# Fitting a nanobody to a DnaD domain protein

The surface covered by this nanobody, on a DnaD domain protein from the Terrabacteria group, is built from helices, neighbouring strands and a short loop. Leucines, an isoleucine, a proline and a phenylalanine lie there among serines and negatively charged glutamates.

Target sequence: MEWYEQPYFHHRDWILSHLEEFQLSEKEILLILVLDFFNEHSQLISLSQLSQKLGESESEVEKQLSSLLEKGYLEIRSSKTGPVFDLKGLFLHDRQEVEIKSDLFSIFDQNFNRPLSSTELQKLSDWQKKYDVKVILWALREALINEKVSFPYIETCILSAYADSVKLKEILEDQR

Starting nanobody: EVQLVESGGGLVQAGGSLRLSCVASGITDGLKSMAWYRQPPGNERDWVATIIDSYAAYADSVKGRFTVSRDNAKNTLYLQMNSLEPEDTATYYCWDLSRQIWGQGTLVTVSS

Residues are numbered sequentially along each chain, not by an antibody scheme. All structures are computed, and the effect of each substitution is inferred from those predictions rather than measured. Each trial alters the binder and is compared with the working design, the best so far.

## The CDR2 and CDR3 contacts

Trial 1 combines Tyr55→Phe in CDR2 with Leu97→Tyr in CDR3. Tyr55 rests against the target's helical Ser66, Leu69 and Glu70, and Leu97 against target Pro83. The predicted effect is positive, and both substitutions enter the working design. Phe55 keeps the same partners without a hydroxyl. Tyr97 meets target Leu47 and Phe85 and forms a backbone-to-backbone hydrogen bond with Leu47, while binder Trp95 gains contact with target Pro83 and several other contacts rearrange. Better seating of CDR3 may explain the gain, but neither substitution is tested alone.

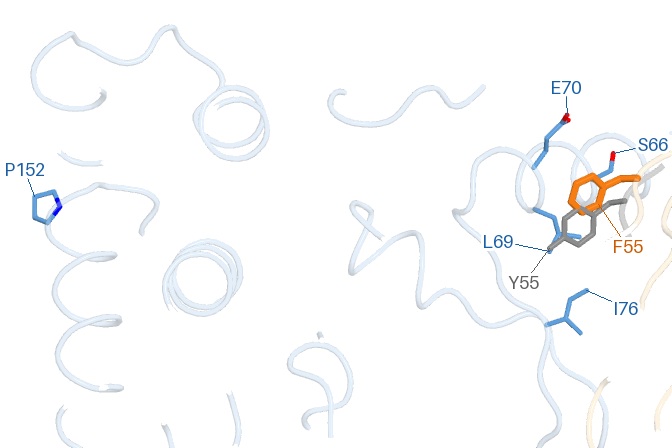
Tyr55→Phe beside target Ser66, Leu69 and Glu70, with the old side chain gray, the new one orange and target residues blue. Dashes in these pictures mark polar contacts in a single prediction; the text follows the consensus of the predictions, so the two can differ.

Trial 2 pairs Tyr97→Leu with Ser98→Lys, replacing the ring against target Leu47 and Phe85 and a serine that hydrogen-bonds to target Glu58. Here the predicted effect is negative. Lys98 touches Leu47 and forms a salt bridge with Glu58; Leu97 keeps both hydrophobic partners but lacks the backbone bond. That loss may outweigh the new charge pair, although either substitution could be responsible.

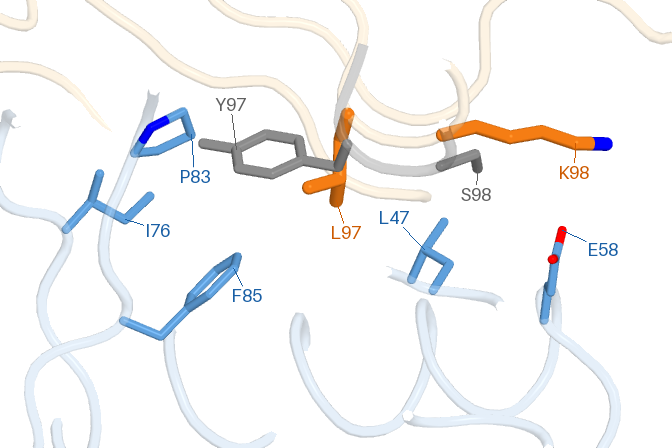
Tyr97→Leu and Ser98→Lys near target Leu47, Glu58 and Phe85.

## The helix bearing target Glu62

Trial 3 makes Ile52→Phe and Phe55→Asn in CDR2. Ile52 lies against target Glu62 and Phe85, and Phe55 covers Ser66, Leu69 and Glu70 along the helix. The predicted effect is strongly negative. Phe52 additionally reaches target Leu65, Ser66 and Leu69, but Asn55 makes only a hydrogen bond to Ser66, and binder Tyr97 loses its backbone bond. Crowding at 52 and lost coverage at 55 are both plausible causes.

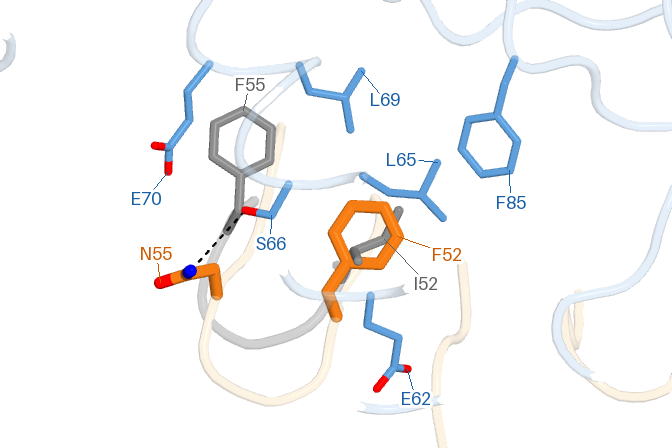
Ile52→Phe and Phe55→Asn with target Glu62, Leu65, Ser66, Leu69 and Phe85.

Trial 4 changes only the isoleucine touching target Glu62 and Phe85, with Ile52→Ser. This too has a strongly negative predicted effect, and the nanobody can no longer be placed reliably. Small, polar serine probably cannot supply the nonpolar surface that isoleucine offers to Phe85.

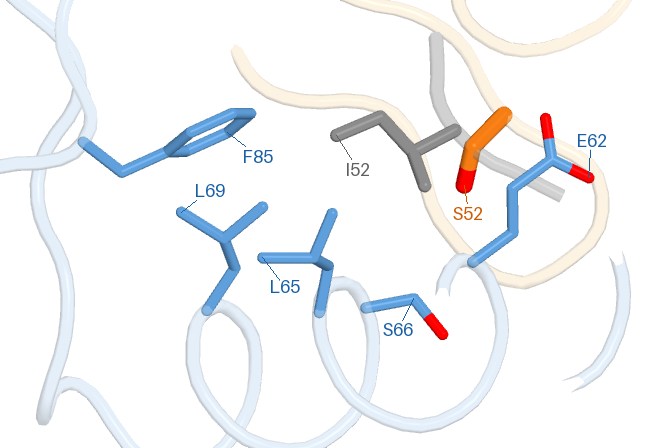
Ile52→Ser, laid onto the earlier pose, near target Glu62, Leu65 and Phe85.

Trial 5 puts an amide at the same contact with target Glu62 and Phe85, through Ile52→Asn. Again the predicted effect is strongly negative, with no dependable model of the complex. Asparagine is closer to isoleucine in size, which suggests that hydrophobic character matters here beyond mere bulk.

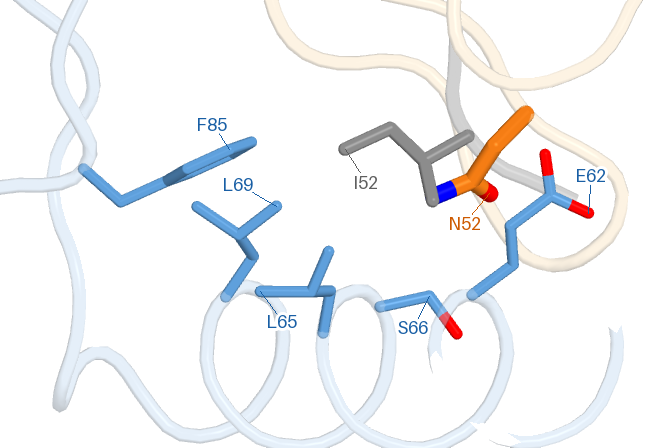
Ile52→Asn, superimposed on the earlier pose, near target Glu62, Leu65 and Phe85.

Trial 6 makes Lys32→Arg in CDR1, where lysine only grazes target Glu58 and Glu62. The predicted effect is about neutral, so Lys32 stays. Arginine lies against both glutamates and forms salt bridges with them. Such pairs may barely repay the cost of taking charged groups out of water and fixing a flexible side chain.

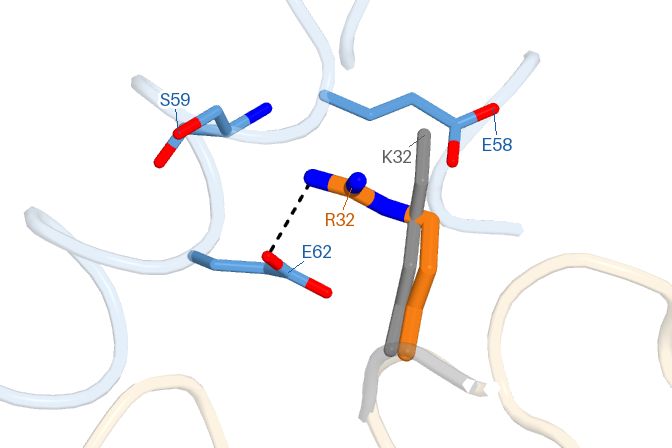
Lys32→Arg beside target Glu58, Ser59 and Glu62.

## The strands and their neighbouring helices

Trial 7 combines Thr50→Tyr with Phe55→Gln. Thr50, in CDR2, touches Ile76 on a target strand, while Phe55 spans target Ser66, Leu69 and Glu70. The pair has a strongly negative predicted effect. Tyr50 adds contact with target Pro83, and Gln55 hydrogen-bonds to Glu70 but leaves Leu69. Binder Tyr97 trades its bond with target Leu47 for one to the backbone of Ile45. As in trial 3, a polar residue may poorly replace the ring at 55, but the second substitution clouds the comparison.

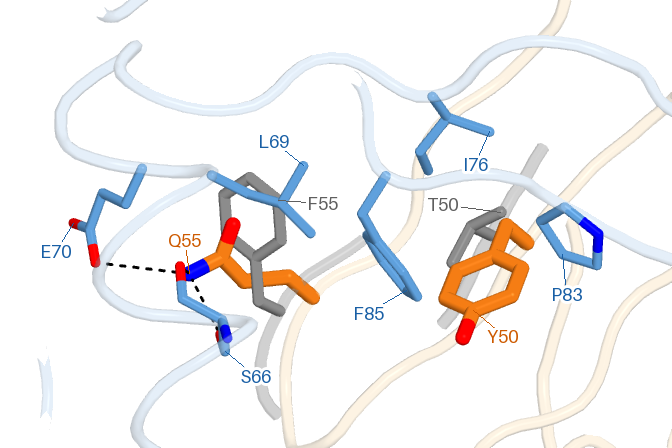
Thr50→Tyr and Phe55→Gln with target Ser66, Leu69, Glu70, Ile76 and Pro83.

Trial 8 introduces Thr50→Leu at the contact with target Ile76, and Ser98→Met at the hydrogen bond to target Glu58. The predicted effect is negative. Leu50 still touches Ile76, while Met98 lies against target Leu47 and Glu58 without that bond. Binder Tyr97 also loses its backbone bond, so the larger side chains may disturb the seating of CDR3.

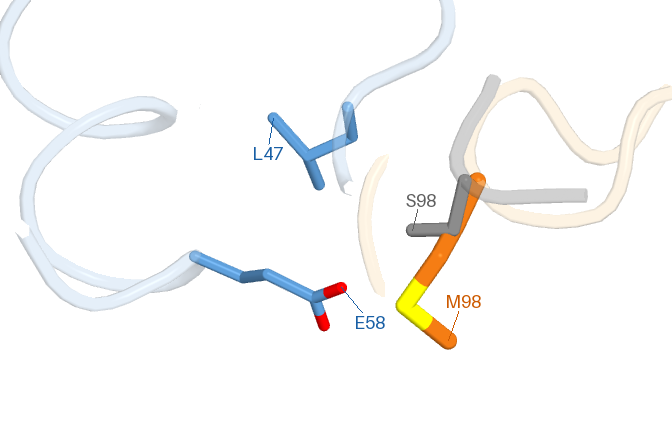
Ser98→Met beside target Leu47 and Glu58.

Trial 9 joins Ser33→Arg in CDR1 with Tyr97→His. Ser33 hydrogen-bonds to target Glu62 through both backbone and side chain, and Tyr97 sits against target Leu47 and Phe85. Together they have a strongly negative predicted effect, leaving the binding arrangement uncertain. Arginine may be too long for serine's place, or histidine too polar for tyrosine's; the trial cannot separate these.

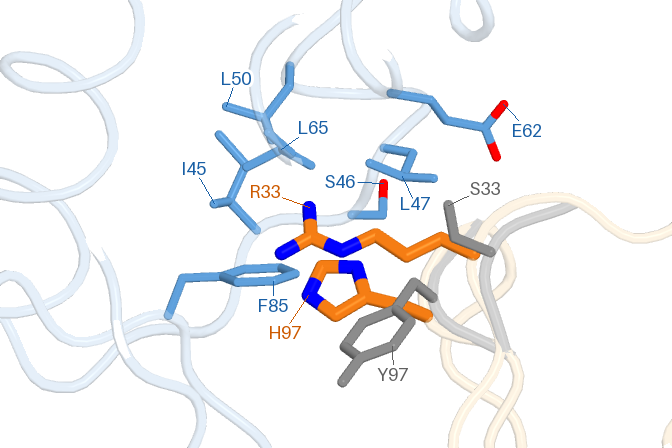
Ser33→Arg and Tyr97→His, laid onto the earlier pose, near target Leu47, Glu62 and Phe85.

## The CDR3 and CDR1 edges

Trial 10 makes Gln100→Ala in CDR3, shortening a side chain that rests on Ser46 in the target's loop. The predicted effect is positive, and Ala100 joins the working design. Alanine still touches Ser46, and binder Ser98 gains a backbone-to-backbone hydrogen bond with target Ser48. The smaller residue probably lets the two main chains approach more closely.

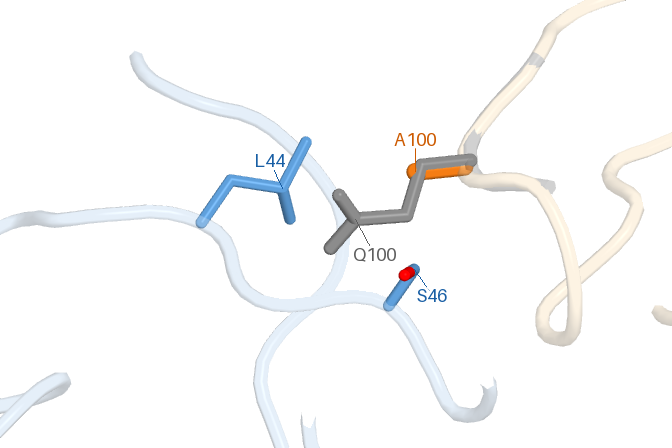
Gln100→Ala near target Leu44 and Ser46, with the old binder laid onto the new pose.

Trial 11 tests Lys32→His, where lysine now only brushes target Glu62. With an essentially neutral predicted effect, the substitution is not kept. Histidine makes equally faint contact, and binder Ser33 loses its backbone bond to Glu62. Taken with trial 6, this suggests that the side chain at 32 contributes little.

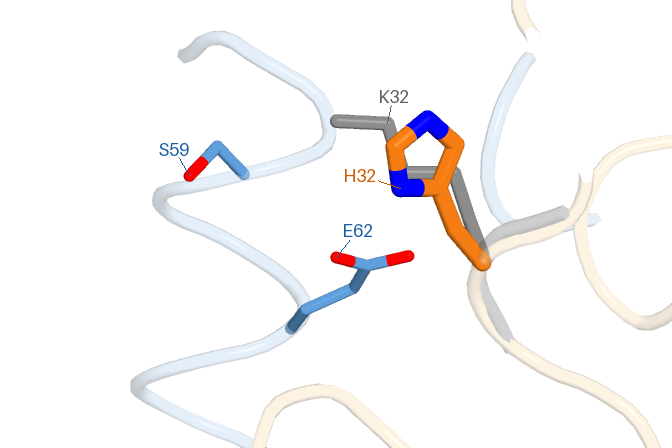
Lys32→His beside target Ser59 and Glu62.

## The patch around target Phe85

Trial 12, Tyr97→Phe, removes only the hydroxyl from the ring against target Leu47 and Phe85. The predicted effect is strongly negative. Phe97 keeps those partners and the backbone bond, and adds target Ser46, Leu50 and Leu65. However, binder Ser98 loses its bond with target Ser48, and binder Ala100 leaves Ser46. The ring may settle differently at its neighbours' expense, though the contacts do not fully explain so large an effect.

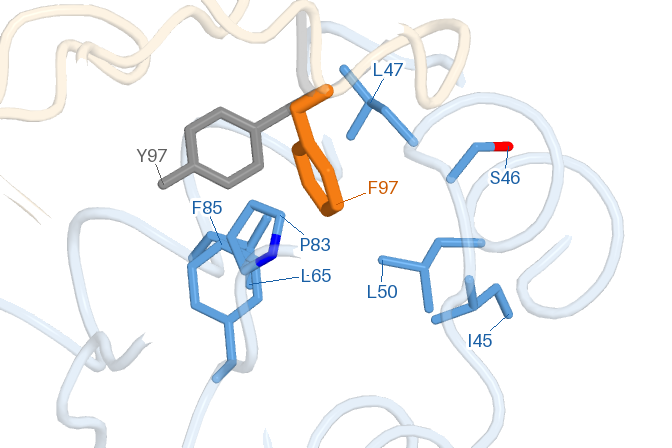
Tyr97→Phe among target Ser46, Leu47, Leu50, Leu65 and Phe85.

Trial 13 combines Tyr97→Val with Ser98→Tyr. Tyr97 contacts target Leu47 and Phe85, and Ser98 bonds to target Ser48 and Glu58. The predicted effect proves negative, and the nanobody shifts on the surface. Val97 moves to target Ile76 and Pro83, while Tyr98 meets target Ser46, Leu47 and Phe85 and hydrogen-bonds to Glu62. Both backbone bonds of CDR3 disappear, suggesting that a ring one position along cannot preserve the loop's alignment.

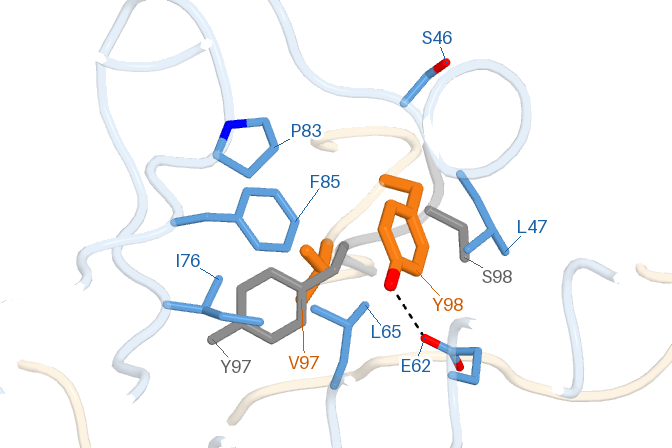
Tyr97→Val and Ser98→Tyr near target Leu47, Glu62, Ile76 and Phe85, with the old binder laid onto the new pose.

Trial 14 replaces the same ring beside target Leu47 and Phe85 through Tyr97→Lys. Its predicted effect is strongly negative, and no trustworthy placement emerges. A flexible, charged chain probably suits these nonpolar partners poorly.

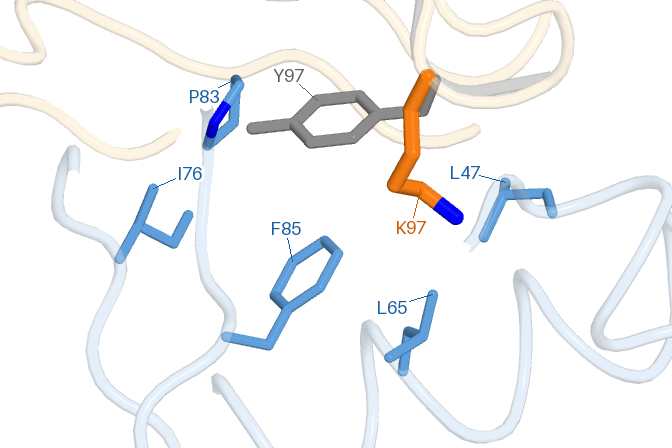
Tyr97→Lys, superimposed on the earlier pose, near target Leu47, Leu65 and Phe85.

Trial 15 makes Ile52→Arg at the contact with target Glu62 and Phe85. The predicted effect is strongly negative, and the modelled complex is too uncertain to interpret. Although arginine could in principle pair with Glu62, this position seems to need a compact hydrophobic group, as serine and asparagine also suggest.

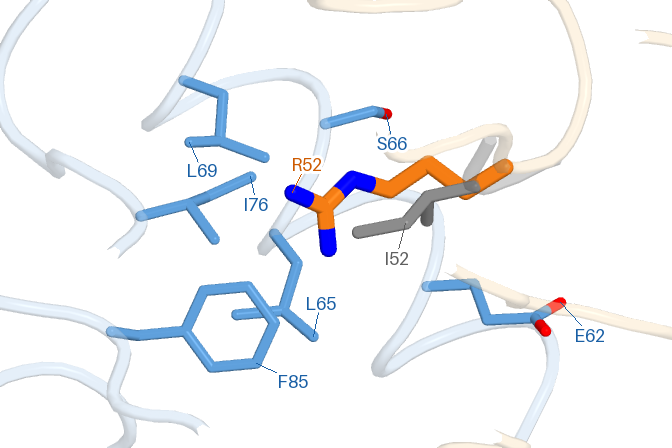
Ile52→Arg, laid onto the earlier pose, near target Glu62, Leu65, Leu69 and Phe85.

## The whole interface

The best design carries Tyr55→Phe, Leu97→Tyr and Gln100→Ala. Their combined predicted effect relative to the start is strongly positive, and the interface is modelled with confidence.

Final nanobody: EVQLVESGGGLVQAGGSLRLSCVASGITDGLKSMAWYRQPPGNERDWVATIIDSFAAYADSVKGRFTVSRDNAKNTLYLQMNSLEPEDTATYYCWDYSRAIWGQGTLVTVSS

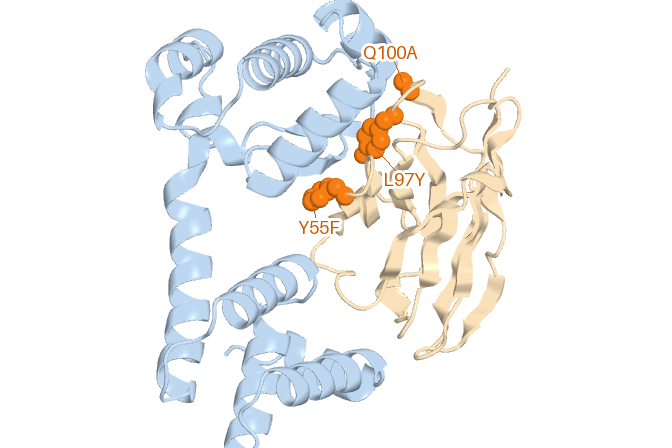
The final complex, with the target pale blue, the binder pale orange and the side chains that differ from the start as orange spheres.

Against this target, the predictions favor a binder with compact, hydrophobic Ile52 and aromatic Tyr97 both meeting target Phe85. Even phenylalanine does not substitute at 97. They also favor small residues nearby, Ala100 and probably Ser98, with CDR3 hydrogen-bonded to the backbone of target Leu47 and Ser48.

Evidence from paired substitutions, which is less certain, supports a ring at binder position 55 over target Leu69, modest Thr50 against target Ile76, and Ser33 bonded to target Glu62. Binder Tyr37, Arg45, Trp47, Trp95 and Trp102 contact the target's strands but remain untested, while position 32 accepts lysine, arginine or histidine about equally.

The predictions disfavor polar or charged residues at 52, lysine at 97, and changes that add side-chain contacts at the cost of CDR3's backbone hydrogen bonds.